# A minibinder against a bacterial FmdE domain protein

The starting design was an 80-residue, largely helical minibinder, set against a bacterial formylmethanofuran dehydrogenase subunit E (FmdE) domain-containing protein.

Target sequence: MTDSLIVTDHGTTLDFTYEDALRYHGPQAPGGVAHAYKVLERALGVLGGEGSVERRELVVTTAHGGPGVRDAFELVTRAVTEGRYTVDSSLARPERGNALALYVFRVGYRGASATLTVREGFVVDELITLSRKTDRTAEDESRLTVLKQEMADRVMSSPAESVYDVEIGTLPA

Starting binder sequence: MKYDSIEELKAAARELVADVADQVDSFEELEDEIREAFRDKFGEPDEDELSEFRSFVYQVLKEDYPELFDSLMNELIYNF

Co-folded model of the target and the binder:
């Protein structure tokens, strides 16, 4: 059986796999897609209780402005298209270093919220260094491609609770 | 411990930010300044001391220089 994210759309059940999100996004940011997948897996688990989550009621705020993250959230929630997805740098945790600083996600659903923060070990400094390097050599580009795939594989092979810490809260009325 | 109180560390963070706010335009520059400032005031930091100092530096940036804070966060590129 293939793992998938389960939501409803006006009562109709939909399922989305990591492969679905990767096909929607394309090949550029497989790690960002993987991170968003695990954030959603964790958030749906804690916000949905025993019931299905209605996809169009999810509200997302994140410090992460990356396109892989955005596209994976859009596929599952439609929040980018429908104006329920906000990039807000004030959520950032730069004291954790530039590799982890922006991996913060606040997911709201029906008065509840879950704030998800990446755990150490799931984003490596070399990836940040190479991605920000000007004038990358062909060897640098090859290494960057390998690091992107290794991050995606590590994230997807780990339980969501091992990748993301969660704090539960309430949204103001 | 290389400082006498948390208030001393916060004061050092405010001093650093005031000194560099109009000069720093990258994460790497700021990280160098953070380590150097701690070293000059308190001696060579361990990673826990540096992490705590960094937290206060970014707190001051967010509170007092929010546009610079946003600019530094937006400089990060997570296209992977």
């Amino acid at each position: 059986m293939t793992d998938s994210l389960i939501v409803t759309d006006h009562g109709t059940t939909l399922d989305f796999t990591y492969e679905d999100a990767l096909r929607y996004h394309g090949p550029q940011a497989p790690g960002g897609v993987a991170h968003a997948y695990k954030v959603l897996e964790r958030a749906l688990g804690v916000l949905g209780g025993e019931g299905s989550v209605e996809r169009r009621e999810l509200v997302v705020t994140t410090a992460h402005g990356g396109p892989g993250v955005r596209d994976a959230f859009e596929l599952v929630t439609r929040a980018v298209t429908e104006g329920r997805y906000t990039v807000d740098s004030s959520l950032a945790r730069p004291e954790r270093g530039n590799a982890l600083a922006l991996y913060v996600f606040r997911v709201g659903y029906r008065g509840a919220s879950a704030t998800l923060t990446v755990r150490e070990g799931f984003v490596v400094d070399e990836l940040i260094t190479l991605s920000r390097k000007t004038d990358r050599t062909a060897e640098d580009e090859s290494r960057l491609t390998v690091l992107k795939q290794e991050m995606a594989d590590r994230v997807m092979s780990s339980p969501a609770e091992s990748v993301y810490d969660v704090e539960i809260g309430t949204l103001p009325a | 411990m290389k400082y006498d109180s948390i208030e001393e560390l916060k004061a050092a963070a405010r001093e650093l930010v005031a000194d560099v706010a109009d000069q720093v335009d990258s994460f790497e520059e700021l990280e160098d300044e953070i380590r150097e400032a701690f070293r000059d005031k308190f001696g060579e930091p361990d990673e826990d001391e540096l992490s705590e100092f960094r937290s206060f530096v970014y707190q001051v940036l967010k509170e007092d220089y929010p546009e610079l804070f946003d600019s530094l966060m937006n400089e990060l590129i997570y296209n992977f």

All structures and changes in binding described here came from a computational model, and none was observed experimentally.

The binder's Phe27, Tyr58, Phe69 and Met73, drawn from three helices, gathered around the target's Pro94. Its tail reached a second patch, where the terminal Phe80 lay against the target's Leu127, Ile128 and Met151 and made backbone hydrogen bonds with Gly31 and Gly32. Each variant was built on, and compared with, the best design so far, called the template.

## The tail and the fourth helix

The first variant put glutamine in place of Ile77, a tail residue that only grazed the target's Ser131 and Arg132. It was predicted to bind more tightly and became the template. Gln77 lay against the target's Leu102 and hydrogen-bonded to the backbone of Ala63 and Gly65. Its amide probably helped by pairing with loop backbone, which a hydrocarbon side chain cannot do.

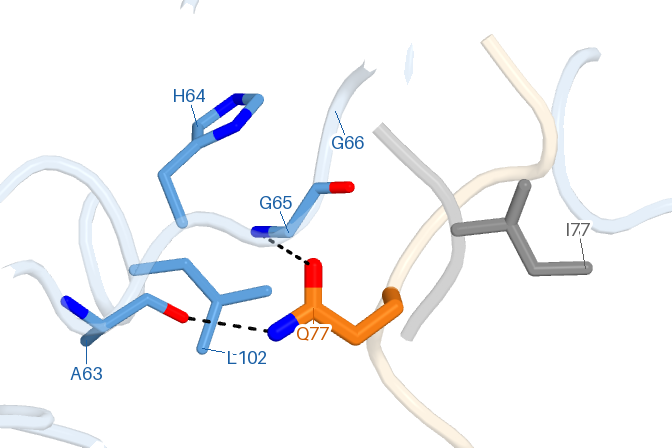
Glutamine in place of Ile77 near the target's Ala63, Gly65 and Leu102, with the old side chain gray, the new one orange and target residues blue. Here and below, any dashes link polar atoms that lie close in one sampled model; the text goes by what most predictions agree on, which may be fewer bonds.

Next came glycine in place of Phe69, whose ring rested on the target's Pro94. The variant scored far below the template, and the model could not place it reliably. Glycine removes the ring and tends to loosen helices, and either could have mattered.

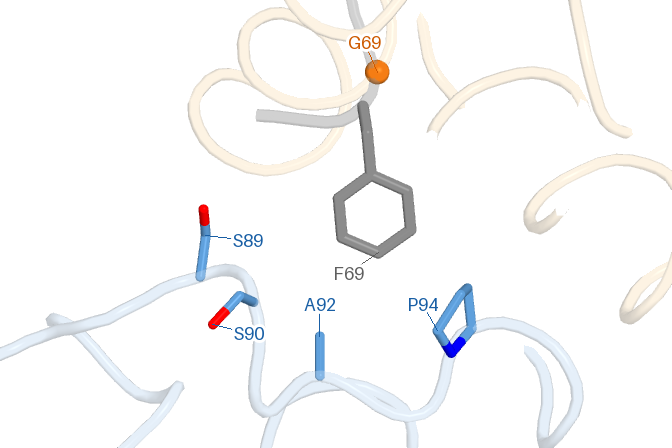
Glycine in place of Phe69, with the target's Ser89, Ser90, Ala92 and Pro94.

One variant combined aspartate in place of Leu76 with leucine in place of Tyr78. Leu76 had touched the target's Asn98 and Leu102, while Tyr78 had met Ile128 and Ser131 and hydrogen-bonded to Tyr103. The pair was predicted to be damaging. The binder shifted: Asp76 formed a salt bridge with the target's Arg132, and Leu78 lay along His64 to Gly66 and Leu102. Gln77 lost its hydrogen bonds to the target's backbone, a plausible cost that could not be assigned to either replacement alone.

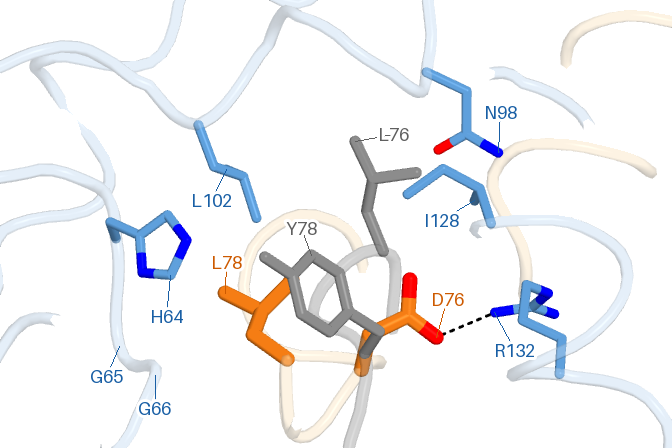
Aspartate in place of Leu76 and leucine in place of Tyr78, with the target's His64, Asn98, Leu102, Ile128 and Arg132.

## Around the target's Pro94 and Glu95

Histidine was tried in place of Arg54, which leaned on the target's Glu95. By the model, this variant was less likely to bind. His54 still touched Glu95, but elsewhere the binder's Glu75 lost its bonds to the target's Arg132. The local contacts did not explain the decline.

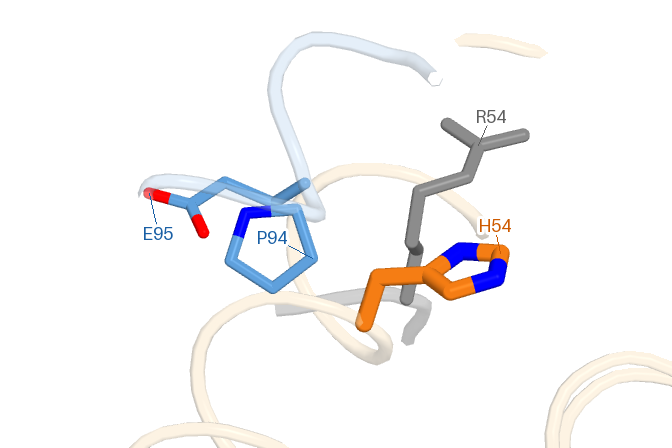
Histidine in place of Arg54, beside the target's Pro94 and Glu95.

Asparagine then went in place of Met73, which spanned the target's Ser89, Ala92 and Pro94. Predicted binding was much weaker, and no dependable arrangement of the complex emerged. A short polar side chain probably could not fill this largely nonpolar space.

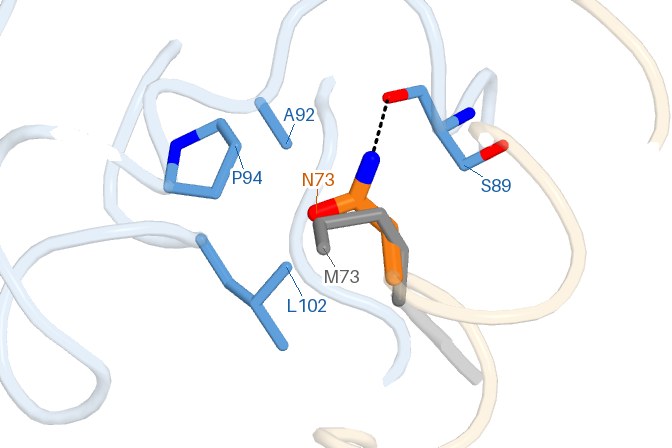
Asparagine in place of Met73, with the target's Ser89, Ala92, Pro94 and Leu102.

Another variant had arginine in place of Phe69, the ring on the target's Pro94. It scored below the template. Arg69 hydrogen-bonded to the target's backbone at Ser89 and Ala92, but the proline contact disappeared, as did the bond from the binder's Lys62 to the target's Ser90. The new polar contacts apparently could not substitute for a ring against proline.

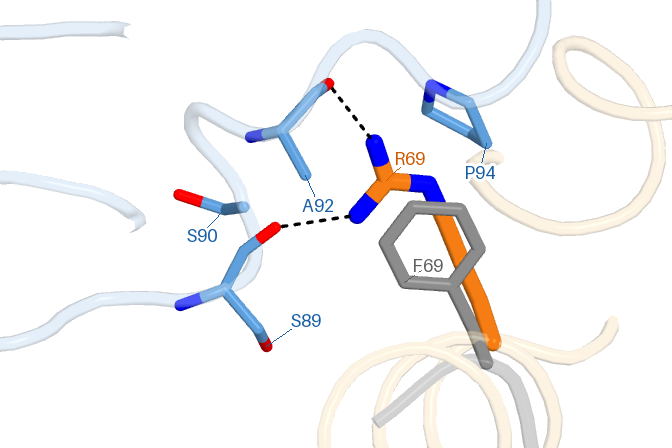
Arginine in place of Phe69, with the target's Ser89, Ala92 and Pro94.

Phenylalanine in place of Met73 changed the side chain lying across the target's Ser89, Ala92 and Pro94. The model made this variant less likely to bind. Phe73 kept the first two neighbors and reached Leu102, but left Pro94. Together with the asparagine result, this suggested that the site needed methionine's flexible shape as well as its nonpolar character.

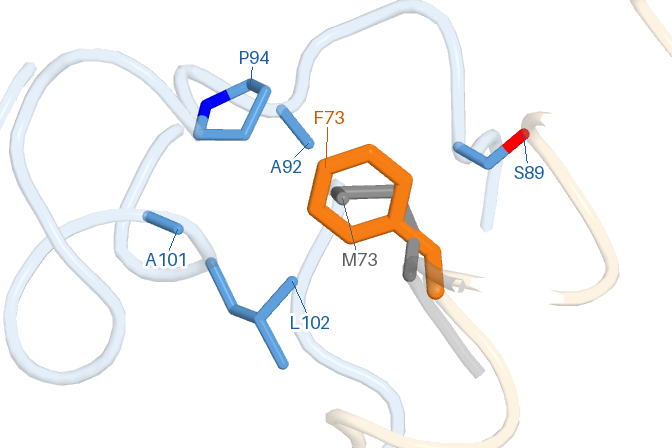
Phenylalanine in place of Met73, among the target's Ser89, Ala92, Pro94 and Leu102.

Tyr58 of the binder lay against the target's Pro94 and Glu95, and tryptophan was put in its place. The replacement was predicted to be advantageous and was carried forward. Trp58 had the same neighbors, so the contacts offered no clear explanation, although its broader ring may have covered them more fully.

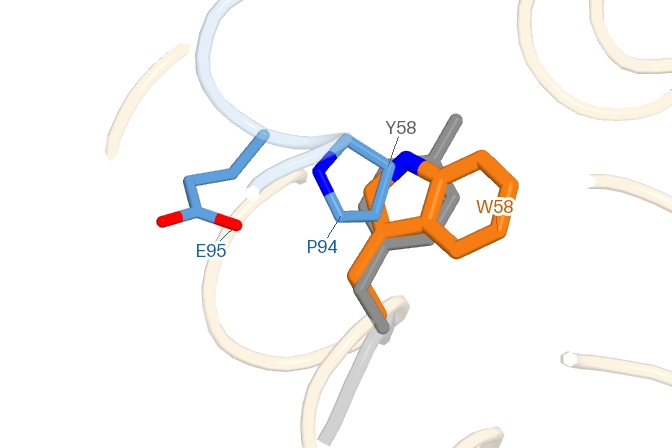
Tryptophan in place of Tyr58, against the target's Pro94 and Glu95.

Glutamine followed in place of Phe69, again changing that neighbor of the target's Pro94. This variant fell far below the template in the model. Gln69 only brushed the target's Ser89 and Ser90, and the binder's Ser55 and Lys62 also lost contacts. Losing the nonpolar cover on the proline was again the likely cause.

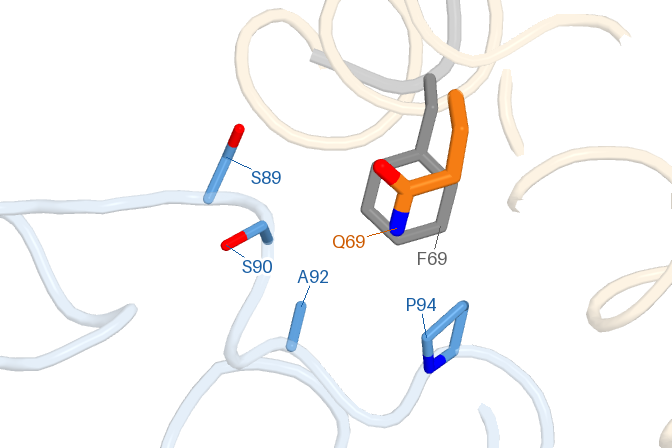
Glutamine in place of Phe69, near the target's Ser89, Ser90 and Pro94.

## Polar contacts across the interface

Histidine in place of Ser55, which touched the target's Glu95, was paired with leucine in place of Gln77, which bonded to the target's backbone at Ala63 and Gly65. The variant was predicted to bind far more weakly. His55 hardly reached Glu95, and Leu77 rested on the target's His64 and Leu102 without hydrogen bonds. That fitted a need for the amide at 77, though the histidine may have shared the blame.

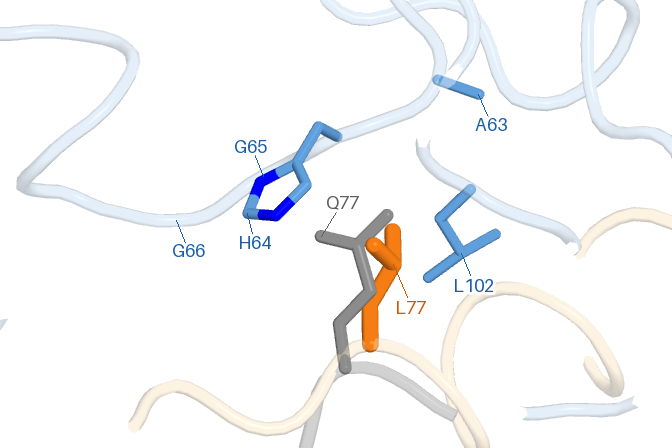
Leucine in place of Gln77, with the target's Ala63, His64, Gly65 and Leu102.

Histidine in place of Ser55, beside the target's Glu95, was also combined with asparagine in place of Asp70, which hydrogen-bonded to the target's Ser89. This combination was predicted to be damaging. His55 stayed against Glu95, while Asn70 nearly lost touch with Ser89 and the binder's Asn74 took over the bond. Aspartate may have been the stronger acceptor, but neither replacement was tested alone.

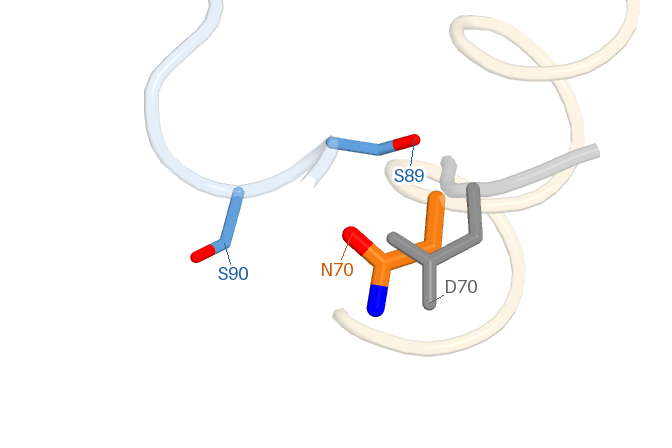
Asparagine in place of Asp70, near the target's Ser89 and Ser90.

Aspartate was tried in place of Glu28, which had no persistent target contact in this template. The replacement was predicted to be tolerated, with little change, and was not kept. Asp28 formed a salt bridge with the target's Arg132, perhaps one too exposed to water to add much.

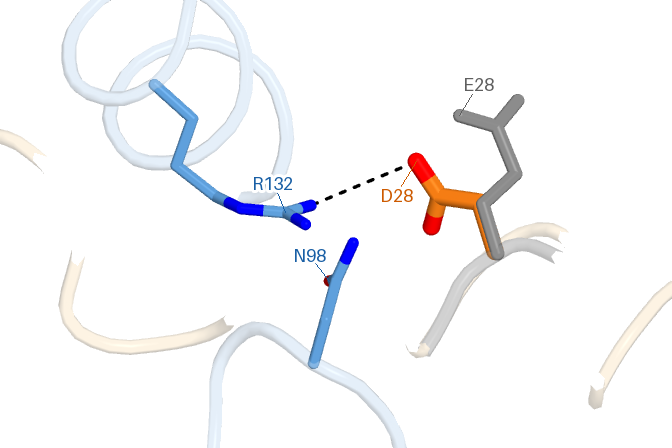
Aspartate in place of Glu28, with the target's Asn98 and Arg132.

## The tail and the outlying helix positions

Glycine in place of Arg54 came together with aspartate in place of Asn79. Arg54 had touched the target's Glu95, and Asn79 had lain against the target's Ser131, bonding to its backbone. The variant was more likely to bind, by the model, and both replacements entered the template. Gly54 scarcely met Glu95. Asp79 occupied a different site, against the target's Ala29, Gly66 and Pro67, with a hydrogen bond to the Gly68 backbone, and the binder's Phe80 gained contacts with the target's Gly31, Ile128 and Ser131. Gly68 sits near the start of a helix, where free backbone NH groups suit a carboxylate. This may have anchored the tail, although the two replacements were never separated.

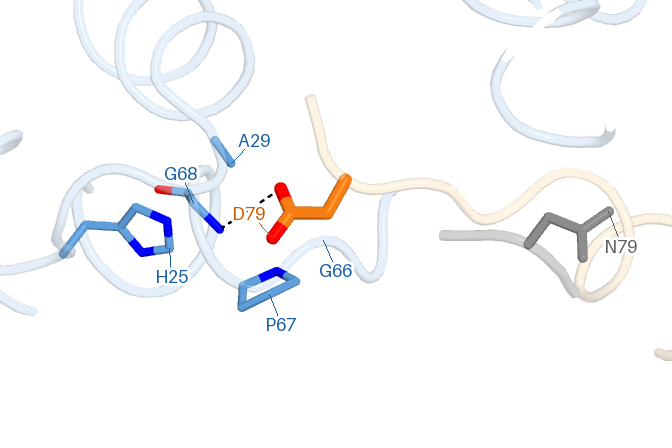
Aspartate in place of Asn79, with the old binder laid onto the new pose, near the target's Ala29, Gly66, Pro67 and Gly68.

On this template, aspartate again went in place of Glu28, which still lacked a stable partner. The variant scored about level and was left aside. Both Asp28 and the binder's Glu75 formed salt bridges with the target's Arg132, again suggesting that charge pairing there was worth little.

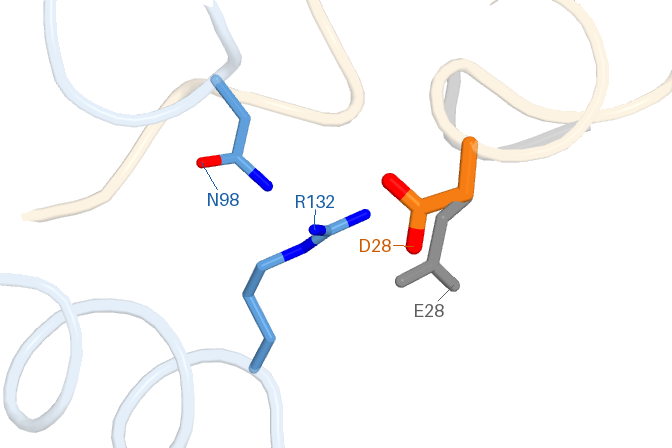
Aspartate in place of Glu28 on the updated template, with the target's Asn98 and Arg132.

Serine in place of Phe69, on the target's Pro94, was joined by lysine in place of Asp79, which sat along the target's Gly66 to Gly68. The pair was predicted to be severely damaging. Ser69 held no lasting contact, Lys79 only skimmed the target's Ser131 and Arg132, and the binder's Lys62 and Asp70 lost their hydrogen bonds. Since losing Phe69 had been costly by itself, the lysine's share remained unclear.

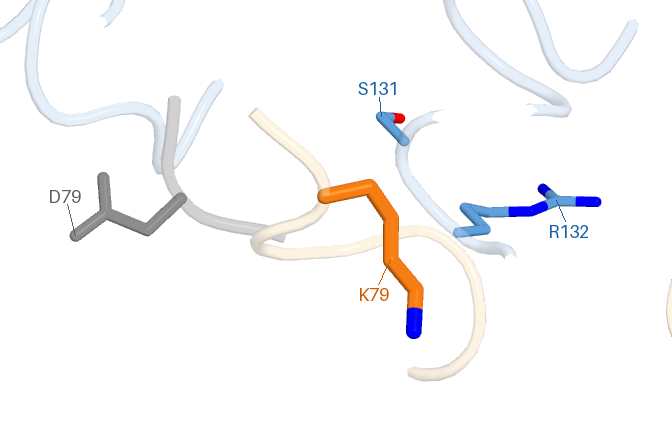
Lysine in place of Asp79, with the old binder laid onto the new pose, near the target's Ser131 and Arg132.

## What the target asked of a binder

The best design carried Gly54, Trp58, Gln77 and Asp79. It scored far above the starting design, and its interface was modelled with confidence.

Final binder sequence: MKYDSIEELKAAARELVADVADQVDSFEELEDEIREAFRDKFGEPDEDELSEFGSFVWQVLKEDYPELFDSLMNELQYDF

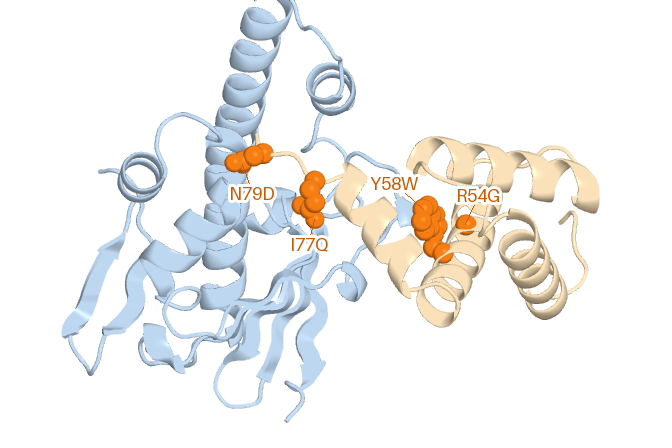
The final complex, with the target pale blue, the binder pale orange and the side chains that differ from the start as orange spheres.

Around the target's Pro94, the predictions favored nonpolar cover from the binder: a broad ring at 58, phenylalanine at 69 and flexible methionine at 73. In the tail they favored polar groups that could bond to the target's backbone, namely glutamine at 77 and, less certainly, aspartate at 79 alongside glycine at 54. The binder's Phe27 and Phe80 kept their contacts on the two patches, but were never varied.

The predictions weighed against small or polar residues at 69, asparagine or phenylalanine at 73, and histidine at 54. Replacing Ser55, Asp70, Leu76 or Tyr78 was also disfavored, though only in combinations. Added salt bridges to the target's Arg132 brought no predicted gain.